User: The target is a bacterial nuclear transport factor 2 family protein.

Target sequence: MKTFRLKDWAFVSITALLLSLCTLPTTAQELDAYWDELSRTVDAGDFEGYKVLYHADAVMVNEISESTYPIGAAFAGWKAGFDDTKAGDMDAEVTFRFSNRFIDDTTAFETGIFRYVAHPVGEEPSVSLIHFDALTIKQDGSWVMMMERQISIATQQEWDALDK

Starting minibinder: MILKKLSVEVAQVKFKGNQYTAFVLTNKGKPVFHIYDANGEKIDVDDDADEETKKLLKAVKKAFGY

In silico complex, binder last:
Amino acid sequence: MKTFRLKDWAFVSITALLLSLCTLPTTAQELDAYWDELSRTVDAGDFEGYKVLYHADAVMVNEISESTYPIGAAFAGWKAGFDDTKAGDMDAEVTFRFSNRFIDDTTAFETGIFRYVAHPVGEEPSVSLIHFDALTIKQDGSWVMMMERQISIATQQEWDALDK
Amino acid sequence: MILKKLSVEVAQVKFKGNQYTAFVLTNKGKPVFHIYDANGEKIDVDDDADEETKKLLKAVKKAFGY
């Protein structure tokens, strides 16, 4: 007399539970994944994976050298380091800490410090701490950098003051 | 002496119901404008751009105070 109700209730409960485990990432989580992928490509020497994180028409703004240039010029300068890392002739890593993040559904303007470490085999490691900001946009469902500005050399104290 | 450093300003600009992302680079007092549509495609703003694109550039310049 009551066999159908128990099956229907259990079936509904399982479906509702499965739906509650299915969440979309926030835009901030998407940007965190973008920066993590950028860090991965540097660590792996994955130059092709690194280049696709930039819009083809991206602009580098280097206030330290007082120059601006298209991203292709930056890629030409970075290629050797990526090749050396991929070959195992260098260890490289980059990490990011943000002081300000303006993020909407399709655009982000983020300010912080990056820490770049380069350690060629048989040489002393070098560490660079650079104040930067970046403009990223969502193009065809993927985040790409439109503008990267390297502003000034940061101190260790400034780096330590930012959230990890 | 005038300030001769490089600077960047960023804005989102609405023009005729569409949103654009723009930035201006100022090097030694010379501004250069970069404009992208909502799909991330670059808007070519050179001298042979069509009339609508020139109106968009004017709106972008106004947003930056030029």
């Amino acid at each position: 007399m009551k066999t159908f109700r128990l099956k229907d209730w259990a079936f509904v409960s399982i479906t509702a539970l499965l739906l509650s485990l299915c969440t979309l990432p926030t835009t901030a989580q998407e940007l965190d994944a973008y920066w993590d992928e950028l860090s991965r490509t540097v660590d792996a020497g994955d130059f092709e994976g690194y280049k696709v994180l930039y819009h083809a028409d991206a602009v580098m703004v280097n206030e330290i050298s007082e120059s601006t240039y298209p991203i292709g010029a930056a890629f030409a300068g970075w290629k050797a380091g990526f090749d050396d890392t991929k070959a195992g002739d260098m260890d490289a890593e980059v990490t990011f800490r943000f002081s300000n993040r303006f993020i909407d559904d399709t655009t982000a303007f983020e300010t912080g410090i990056f820490r770049y470490v380069a350690h060629p085999v048989g040489e002393e490691p070098s560490v660079s701490l650079i104040h930067f900001d970046a403009l990223t946009i969502k193009q065809d469902g993927s985040w790409v950098m439109m503008m990267e500005r390297q502003i000034s050399i940061a101190t260790q104290q400034e780096w330590d003051a930012l959230d990890k | 002496m005038i300030l001769k450093k490089l600077s960047v300003e960023v804005a989102q600009v609405k023009f005729k119901g569409n949103q654009y992302t723009a930035f201006v680079l100022t090097n030694k007092g010379k501004p250069v404008f970069h404009i992208y549509d909502a799909n991330g495609e670059k808007i070519d703003v050179d001298d042979d751009a069509d009339e609508e694109t020139k109106k968009l550039l004017k709106a972008v310049k106004k947003a930056f105070g030029y």

Model: All structures and outcomes here are computed predictions rather than measurements, so real binding may differ.

User: The first round is Leu6His + His34Thr. The binder's Leu6 rests against the target's Val61, Glu63 and Thr68, while His34 only grazes target Val59. What happens?

Model: This variant is expected to be a weaker binder, so the starting design remains the baseline. It has no reliable placement on the target. Polar histidine may suit Val61 less well than leucine does, but either substitution could be responsible.

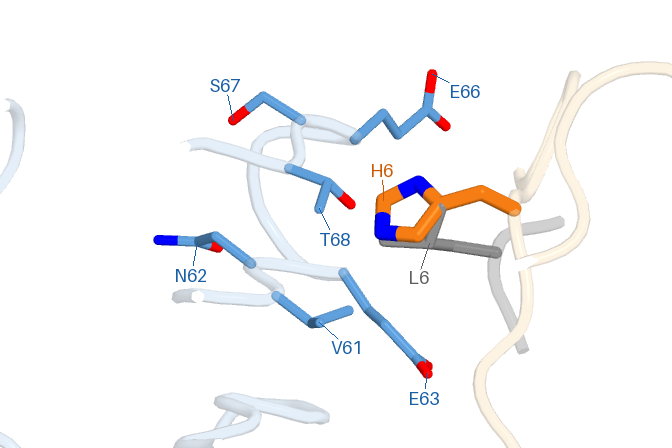
Leu6His near target Val61, Glu63 and Thr68, with the old side chain gray, the new one orange and target residues blue. Dashes in these pictures mark polar contacts in a single prediction; some don't hold up in repeat predictions, and the text doesn't count them.

User: What about Leu6Phe + Phe23Leu? Leu6 has those same neighbours, and Phe23, on the binder's third strand, meets target Val59, Leu135 and Met147.

Model: A weaker binder is expected, and the baseline stays. The binding geometry is uncertain, though leucine may cover that hydrophobic patch less fully than a ring.

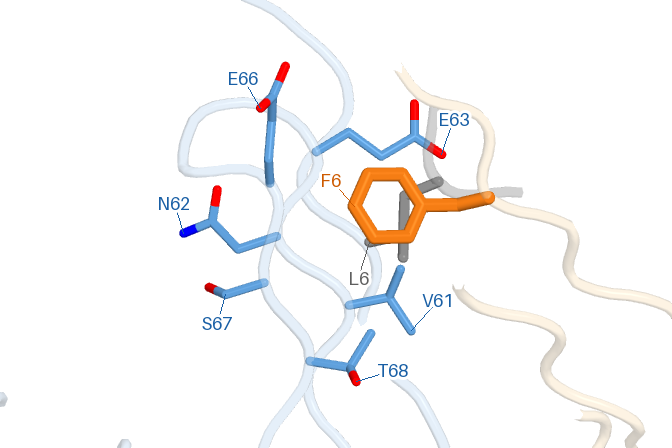
Leu6Phe beside target Val61, Glu63 and Thr68.

User: And Val8Pro alone? This binder loop residue touches target Val61, Met147 and Arg149.

Model: It is expected to be a stronger binder and becomes the baseline. Pro8 makes no lasting target contact, but the binder shifts. Its Leu6 leaves target Val61, Glu63 and Thr68 for Phe102 and Phe109, and its Lys4 also reaches Phe102. Proline restricts the backbone, which may favor laying the first strand against these aromatic rings.

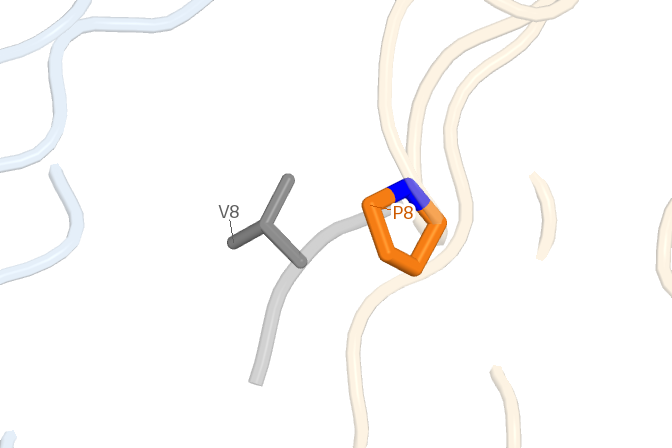
Val8Pro, with the old binder superimposed on the new pose.

User: Next is Ser7Phe + Tyr36Val. Ser7, on the first strand, touches target Phe109, and Tyr36, on the fourth, lies against target Ile137 and Met146.

Model: The pair is expected to give a weaker binder and is dropped. Phe7 reaches target Phe102 and Phe109, Val36 keeps the tyrosine's partners, and binder Lys42 gains Met146. However, binder Lys4 and Leu6 lose Phe102, so the new ring may displace its own neighbours.

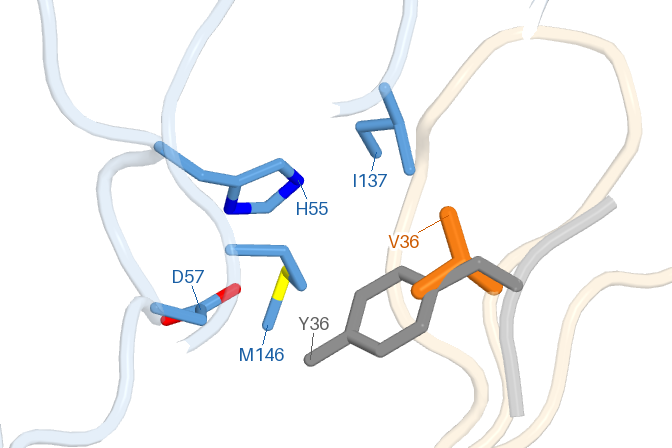
Tyr36Val near target His55, Asp57, Ile137 and Met146.

User: How does Phe23Met + Tyr36Asn fare? Phe23 now contacts target Leu135, Met146 and Met147, and Tyr36 contacts Ile137 and Met146.

Model: The expectation is a much weaker binder, leaving the baseline unchanged. No convincing complex emerges, perhaps because both aromatic rings are removed from a nonpolar surface.

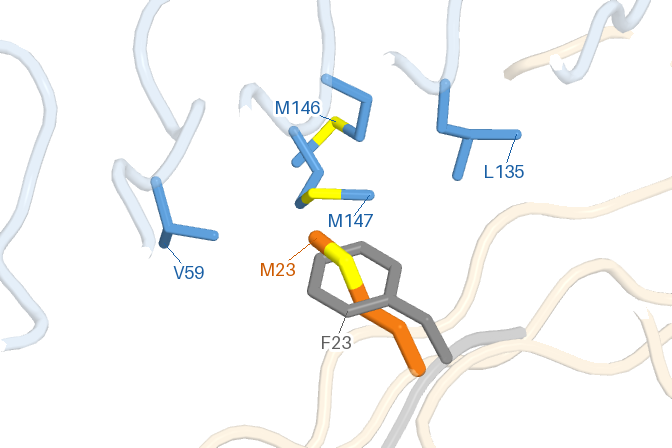
Phe23Met among target Val59, Leu135, Met146 and Met147.

User: Consider Gln19Val + Phe23Trp + Leu25Ser + Glu41Asp. On the third strand, Gln19 brushes target Asp104 and Thr106, Phe23 covers its hydrophobic patch, and Leu25 meets target Val59 and Val61. Loop residue Glu41 hydrogen-bonds to target Gln139, near the like-charged Asp140.

Model: This is expected to be a much weaker binder and is set aside. Its position is unresolved. Tryptophan may be too bulky, or serine too small and polar for the valines, but the effects cannot be separated.

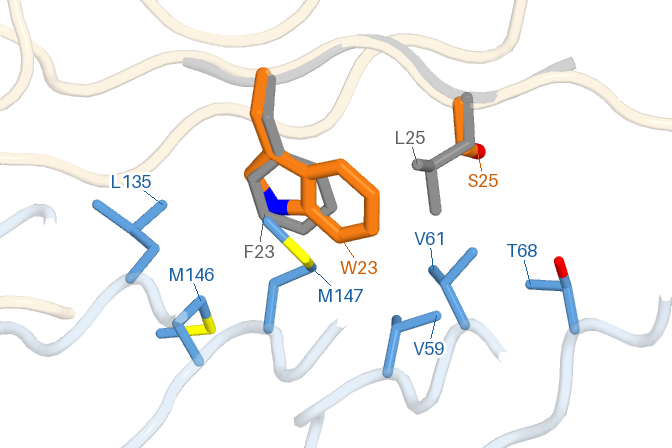
Phe23Trp + Leu25Ser overlaid on the earlier pose, near target Val59, Val61, Leu135 and Met147.

User: What of Phe23Leu + Glu41Gln, starting from those same contacts?

Model: The baseline holds, as a much weaker binder is expected. There is no dependable pose to inspect. Glutamine can still form hydrogen bonds, so losing the ring at 23 seems the likelier cause.

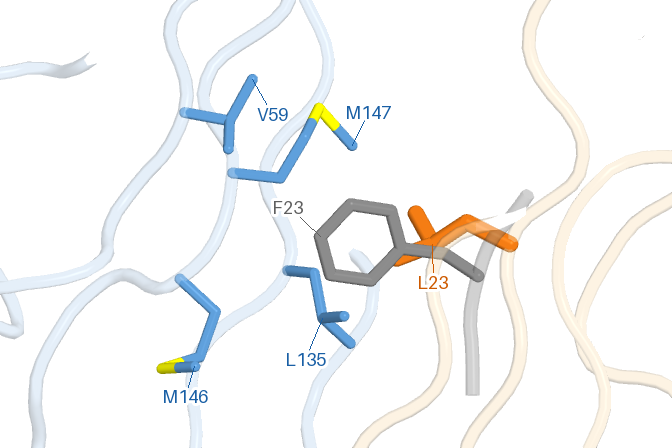
Phe23Leu beside target Val59, Leu135, Met146 and Met147.

User: The next round is Leu6Ile + Glu9Asp. Leu6 sits against target Phe102 and Phe109, and Glu9, in a loop, scarcely reaches target Arg149.

Model: Together they are expected to make a stronger binder, and both enter the baseline. Ile6 keeps both aromatic partners, while Asp9 forms a salt bridge with Arg149. The shorter acid may position its charge better, though isoleucine's preference for strands could also contribute.

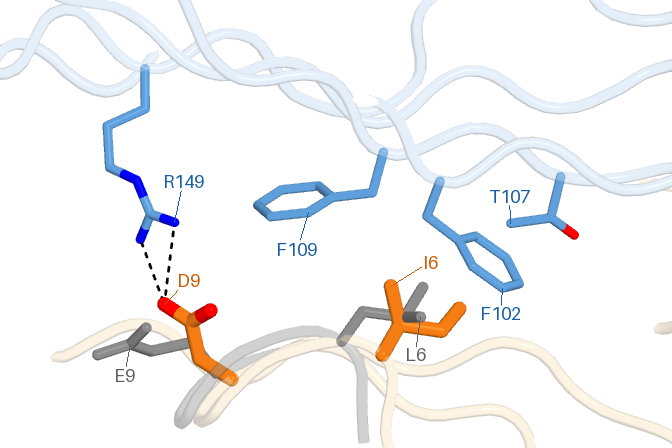
Leu6Ile + Glu9Asp with target Phe102, Thr107, Phe109 and Arg149.

User: And Ile6Phe + Phe23Asn + Tyr36Leu + Lys42Tyr? Ile6 touches the target's two phenylalanines, Phe23 its Val59, Leu135, Met146 and Met147, Tyr36 its Met146, and loop residue Lys42 its Asp57.

Model: That combination is expected to be a far weaker binder and is not kept. It cannot be placed with confidence. Polar asparagine facing the hydrophobic patch is one plausible cause among several.

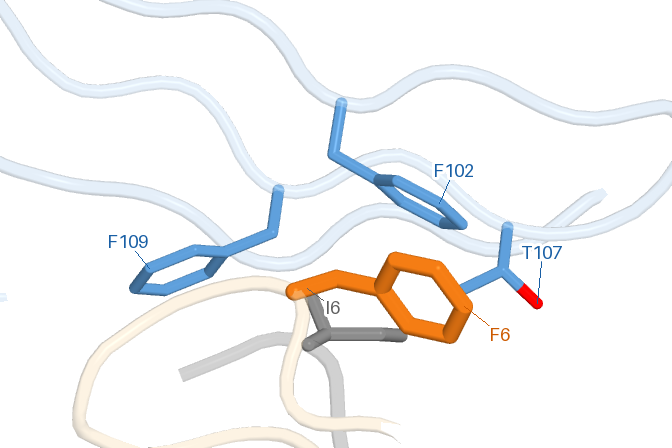
Ile6Phe overlaid on the earlier pose, near target Phe102, Thr107 and Phe109.

User: What does Val10Leu do alone? Val10, on the second strand, nestles against target Phe109 and Leu135.

Model: Small as the substitution is, a much weaker binder is expected, so valine stays. The variant finds no well-defined pose. The site may be too tight for leucine, or the strand may depend on valine's branching close to the backbone.

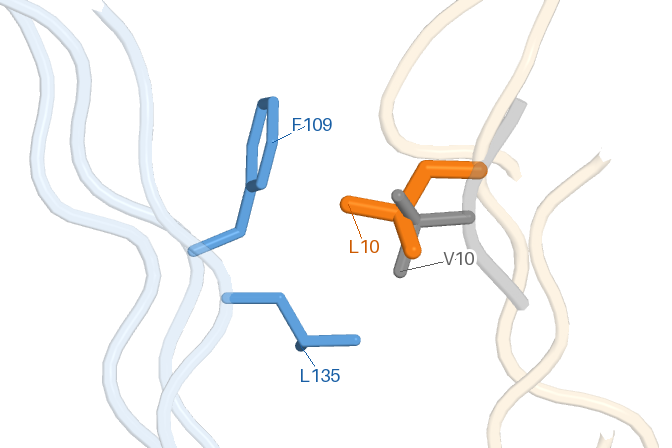
Val10Leu next to target Phe109 and Leu135.

User: Then comes Ile6Glu + Phe23Tyr. Ile6 leans on target Phe102 and Phe109, and Phe23 on the patch around Leu135.

Model: This one is expected to be a much weaker binder, and the baseline stands. Its contacts are uncertain. Both substitutions bring polar groups to nonpolar surfaces, where shedding water is probably costly.

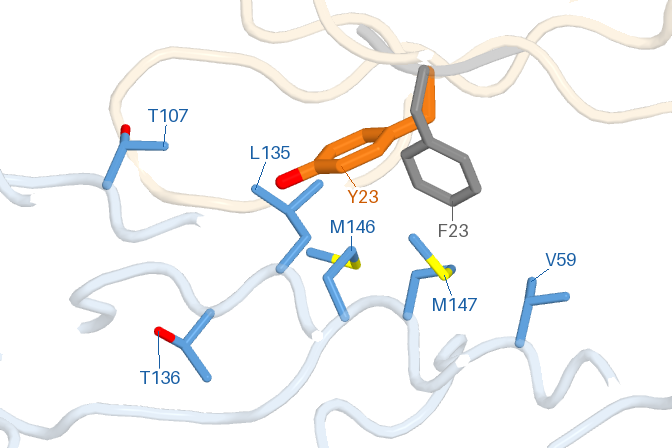
Phe23Tyr overlaid on the earlier pose, near target Val59, Leu135, Met146 and Met147.

User: How about Phe23Met + Gly40Ser? Phe23 covers the same patch, and the loop backbone at Gly40 hydrogen-bonds to target His55 and Gln139.

Model: A far weaker binder is expected, so neither is retained. No trustworthy arrangement appears. Methionine lacks the ring's flat face, and serine may disfavor a loop shape that glycine allows.

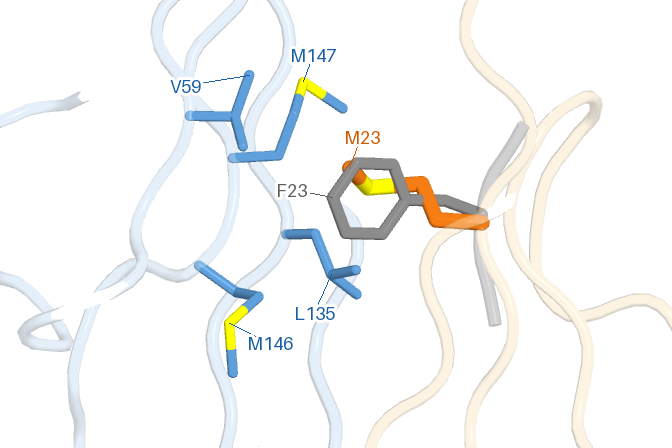
Phe23Met overlaid on the earlier pose, beside target Val59, Leu135, Met146 and Met147.

User: Next is Tyr36Phe + Glu41Asp. Tyr36 touches target Met146, and Glu41 hydrogen-bonds to target Gln139.

Model: The result is expected to be a stronger binder and becomes the baseline. Phe36 contacts target His55 as well as Met146, and Asp41 preserves the hydrogen bond. Without its hydroxyl the ring may settle more comfortably, although the shorter acid could share the credit.

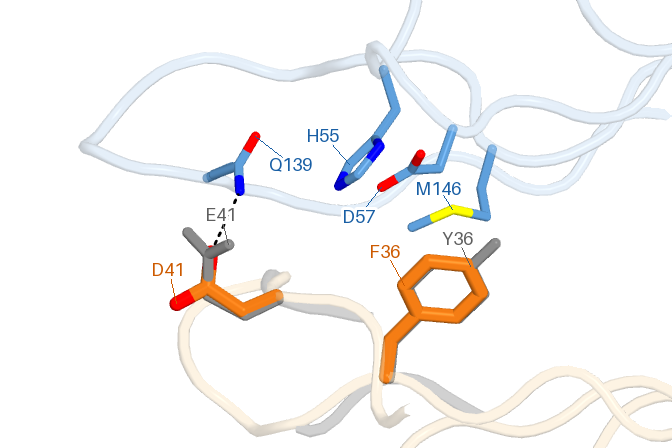
Tyr36Phe + Glu41Asp with target His55, Asp57, Gln139 and Met146.

User: What follows from Ile6Leu + Leu25His + Thr26Arg + Lys42Leu? Ile6 meets target Phe102 and Phe109, Leu25 meets Val61, and Lys42 meets Asp57. Binder Thr26 has no consistent partner.

Model: They are expected to yield a much weaker binder and are discarded. The placement is unclear. Histidine may suit target Val61 poorly, and leucine at 42 removes a positive charge beside an acid.

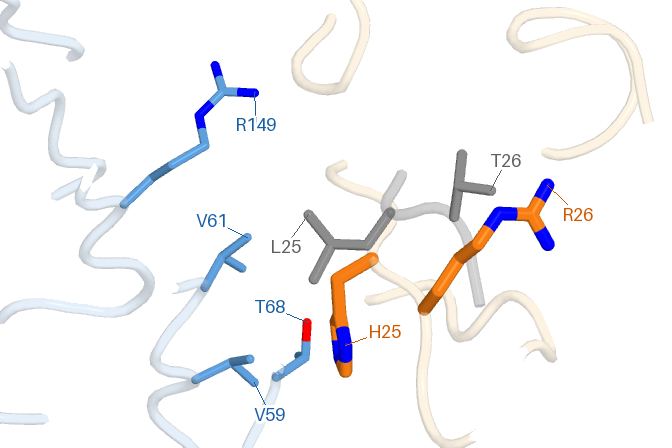
Leu25His + Thr26Arg near target Val59, Val61, Thr68 and Arg149.

User: And Ile6Leu + Asp9Glu + Leu25Val + Lys42Leu? Asp9 has its salt bridge to target Arg149, and the others start as just described.

Model: Again the expectation is a much weaker binder, with no change of baseline. All four positions keep their partners, and Val25 adds target Thr68. Elsewhere, binder Gln12 loses its hydrogen bond to target Thr107, and Phe23 loses target Met146. A subtly poorer fit is possible, but the contacts do not readily explain so large a drop.

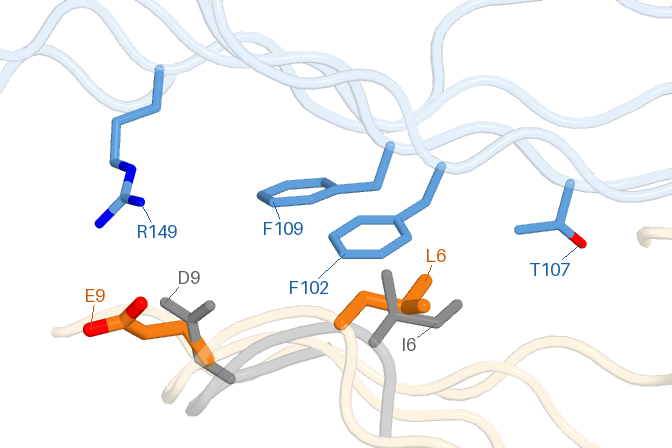
Ile6Leu + Asp9Glu with target Phe102, Thr107, Phe109 and Arg149.

User: Consider Val10Trp + Phe23Tyr + Gly40Ser + Lys42Asn. Val10 and Phe23 both touch target Leu135 and its neighbours, Gly40 bonds to target His55 and Gln139, and Lys42 lies against Asp57.

Model: This is expected to be a far weaker binder and goes no further. No clear binding mode is found. Crowding by tryptophan would fit the Val10Leu result, though the other substitutions may also hurt.

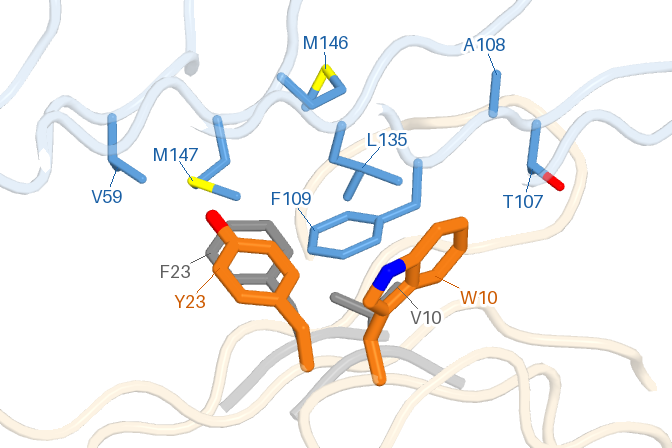
Val10Trp + Phe23Tyr near target Val59, Phe109, Leu135 and Met147.

User: What about Lys4Arg + Asp9Asn + Phe36Ile + Lys42Glu? Lys4 touches target Phe102, Asp9 pairs with Arg149, Phe36 meets His55 and Met146, and Lys42 meets Asp57.

Model: A much weaker binder is expected, so the baseline remains. The binder sits differently: Arg4 forms a salt bridge with target Asp57, Asn9 touches target Thr107, Ile36 touches target Met147, and Glu42 has no stable contact. Losing the Arg149 pairing and putting an acid near Asp57 may both disfavor the earlier orientation.

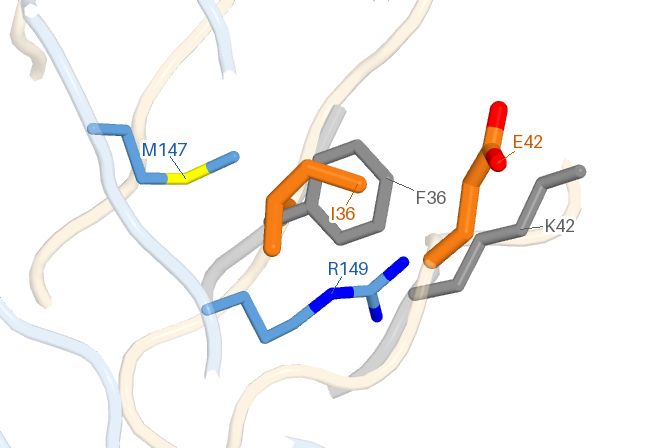
Phe36Ile + Lys42Glu with target Met147 and Arg149, the old binder superimposed on the new pose.

User: How does Ile2Ser + Asn18Lys + Thr21Val + His34Tyr fare? Binder Ile2 and Asn18 make no persistent target contact. Thr21, on the third strand, touches target Leu135, and His34, on the fourth, skims Val59.

Model: It is expected to be a stronger binder, and all four substitutions are kept. Val21 contacts target Thr107 as well as Leu135, and Tyr34 rests more fully on Val59, while Ser2 and Lys18 still lack steady partners. Better nonpolar coverage is a reasonable explanation, though no substitution is isolated.

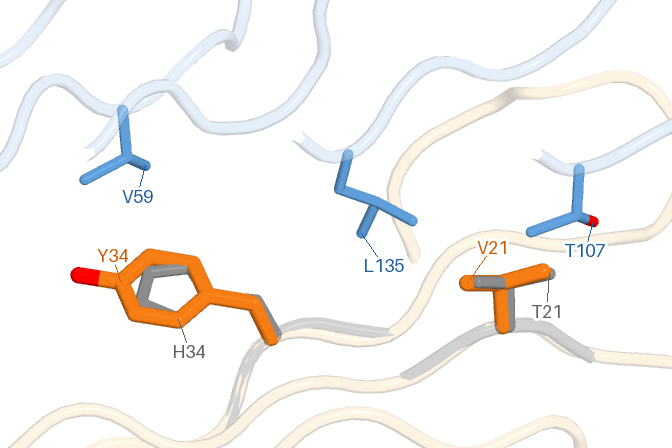
Thr21Val + His34Tyr beside target Val59, Thr107 and Leu135.

User: Which design is best overall, and what does this target want?

Model: The best design is this last baseline: MSLKKISPDVAQVKFKGKQYVAFVLTNKGKPVFYIFDANGDKIDVDDDADEETKKLLKAVKKAFGY

It carries Ile2Ser + Leu6Ile + Val8Pro + Glu9Asp + Asn18Lys + Thr21Val + His34Tyr + Tyr36Phe + Glu41Asp. It is expected to be a much stronger binder than the start, with a confidently predicted interface.

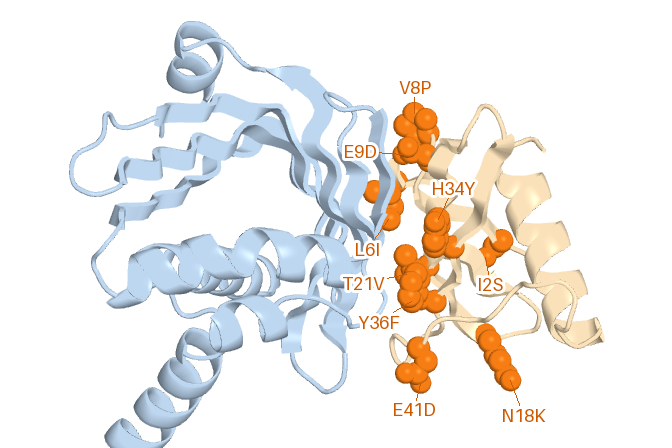
The final complex, with the target pale blue, the binder pale orange and side chains that differ from the start as orange spheres.

The predictions favor closely fitted nonpolar side chains across the target's strands. Binder Ile6 covers target Phe102 and Phe109, helped by Lys4 and Ser7, in the pose that comes with Pro8. Valines at binder positions 10 and 21 meet target Leu135, and Phe23 spans Leu135, Met146 and Met147. Leucine at 25 suits target Val61, while aromatic rings at 34 and 36 suit Val59 and Met146.

Around this core, the favored polar contacts run from binder Asp9 to target Arg149, Gln12 to target Asp104 and Thr107, the Gly40 backbone to target His55 and Gln139, and Lys42 to target Asp57.

The clearest thing to avoid is a larger residue at binder position 10. The predictions also disfavor replacing Phe23, Gly40 or Lys42, removing the ring at 36, and putting polar residues at 6 or 25, although those lessons all come from combined substitutions.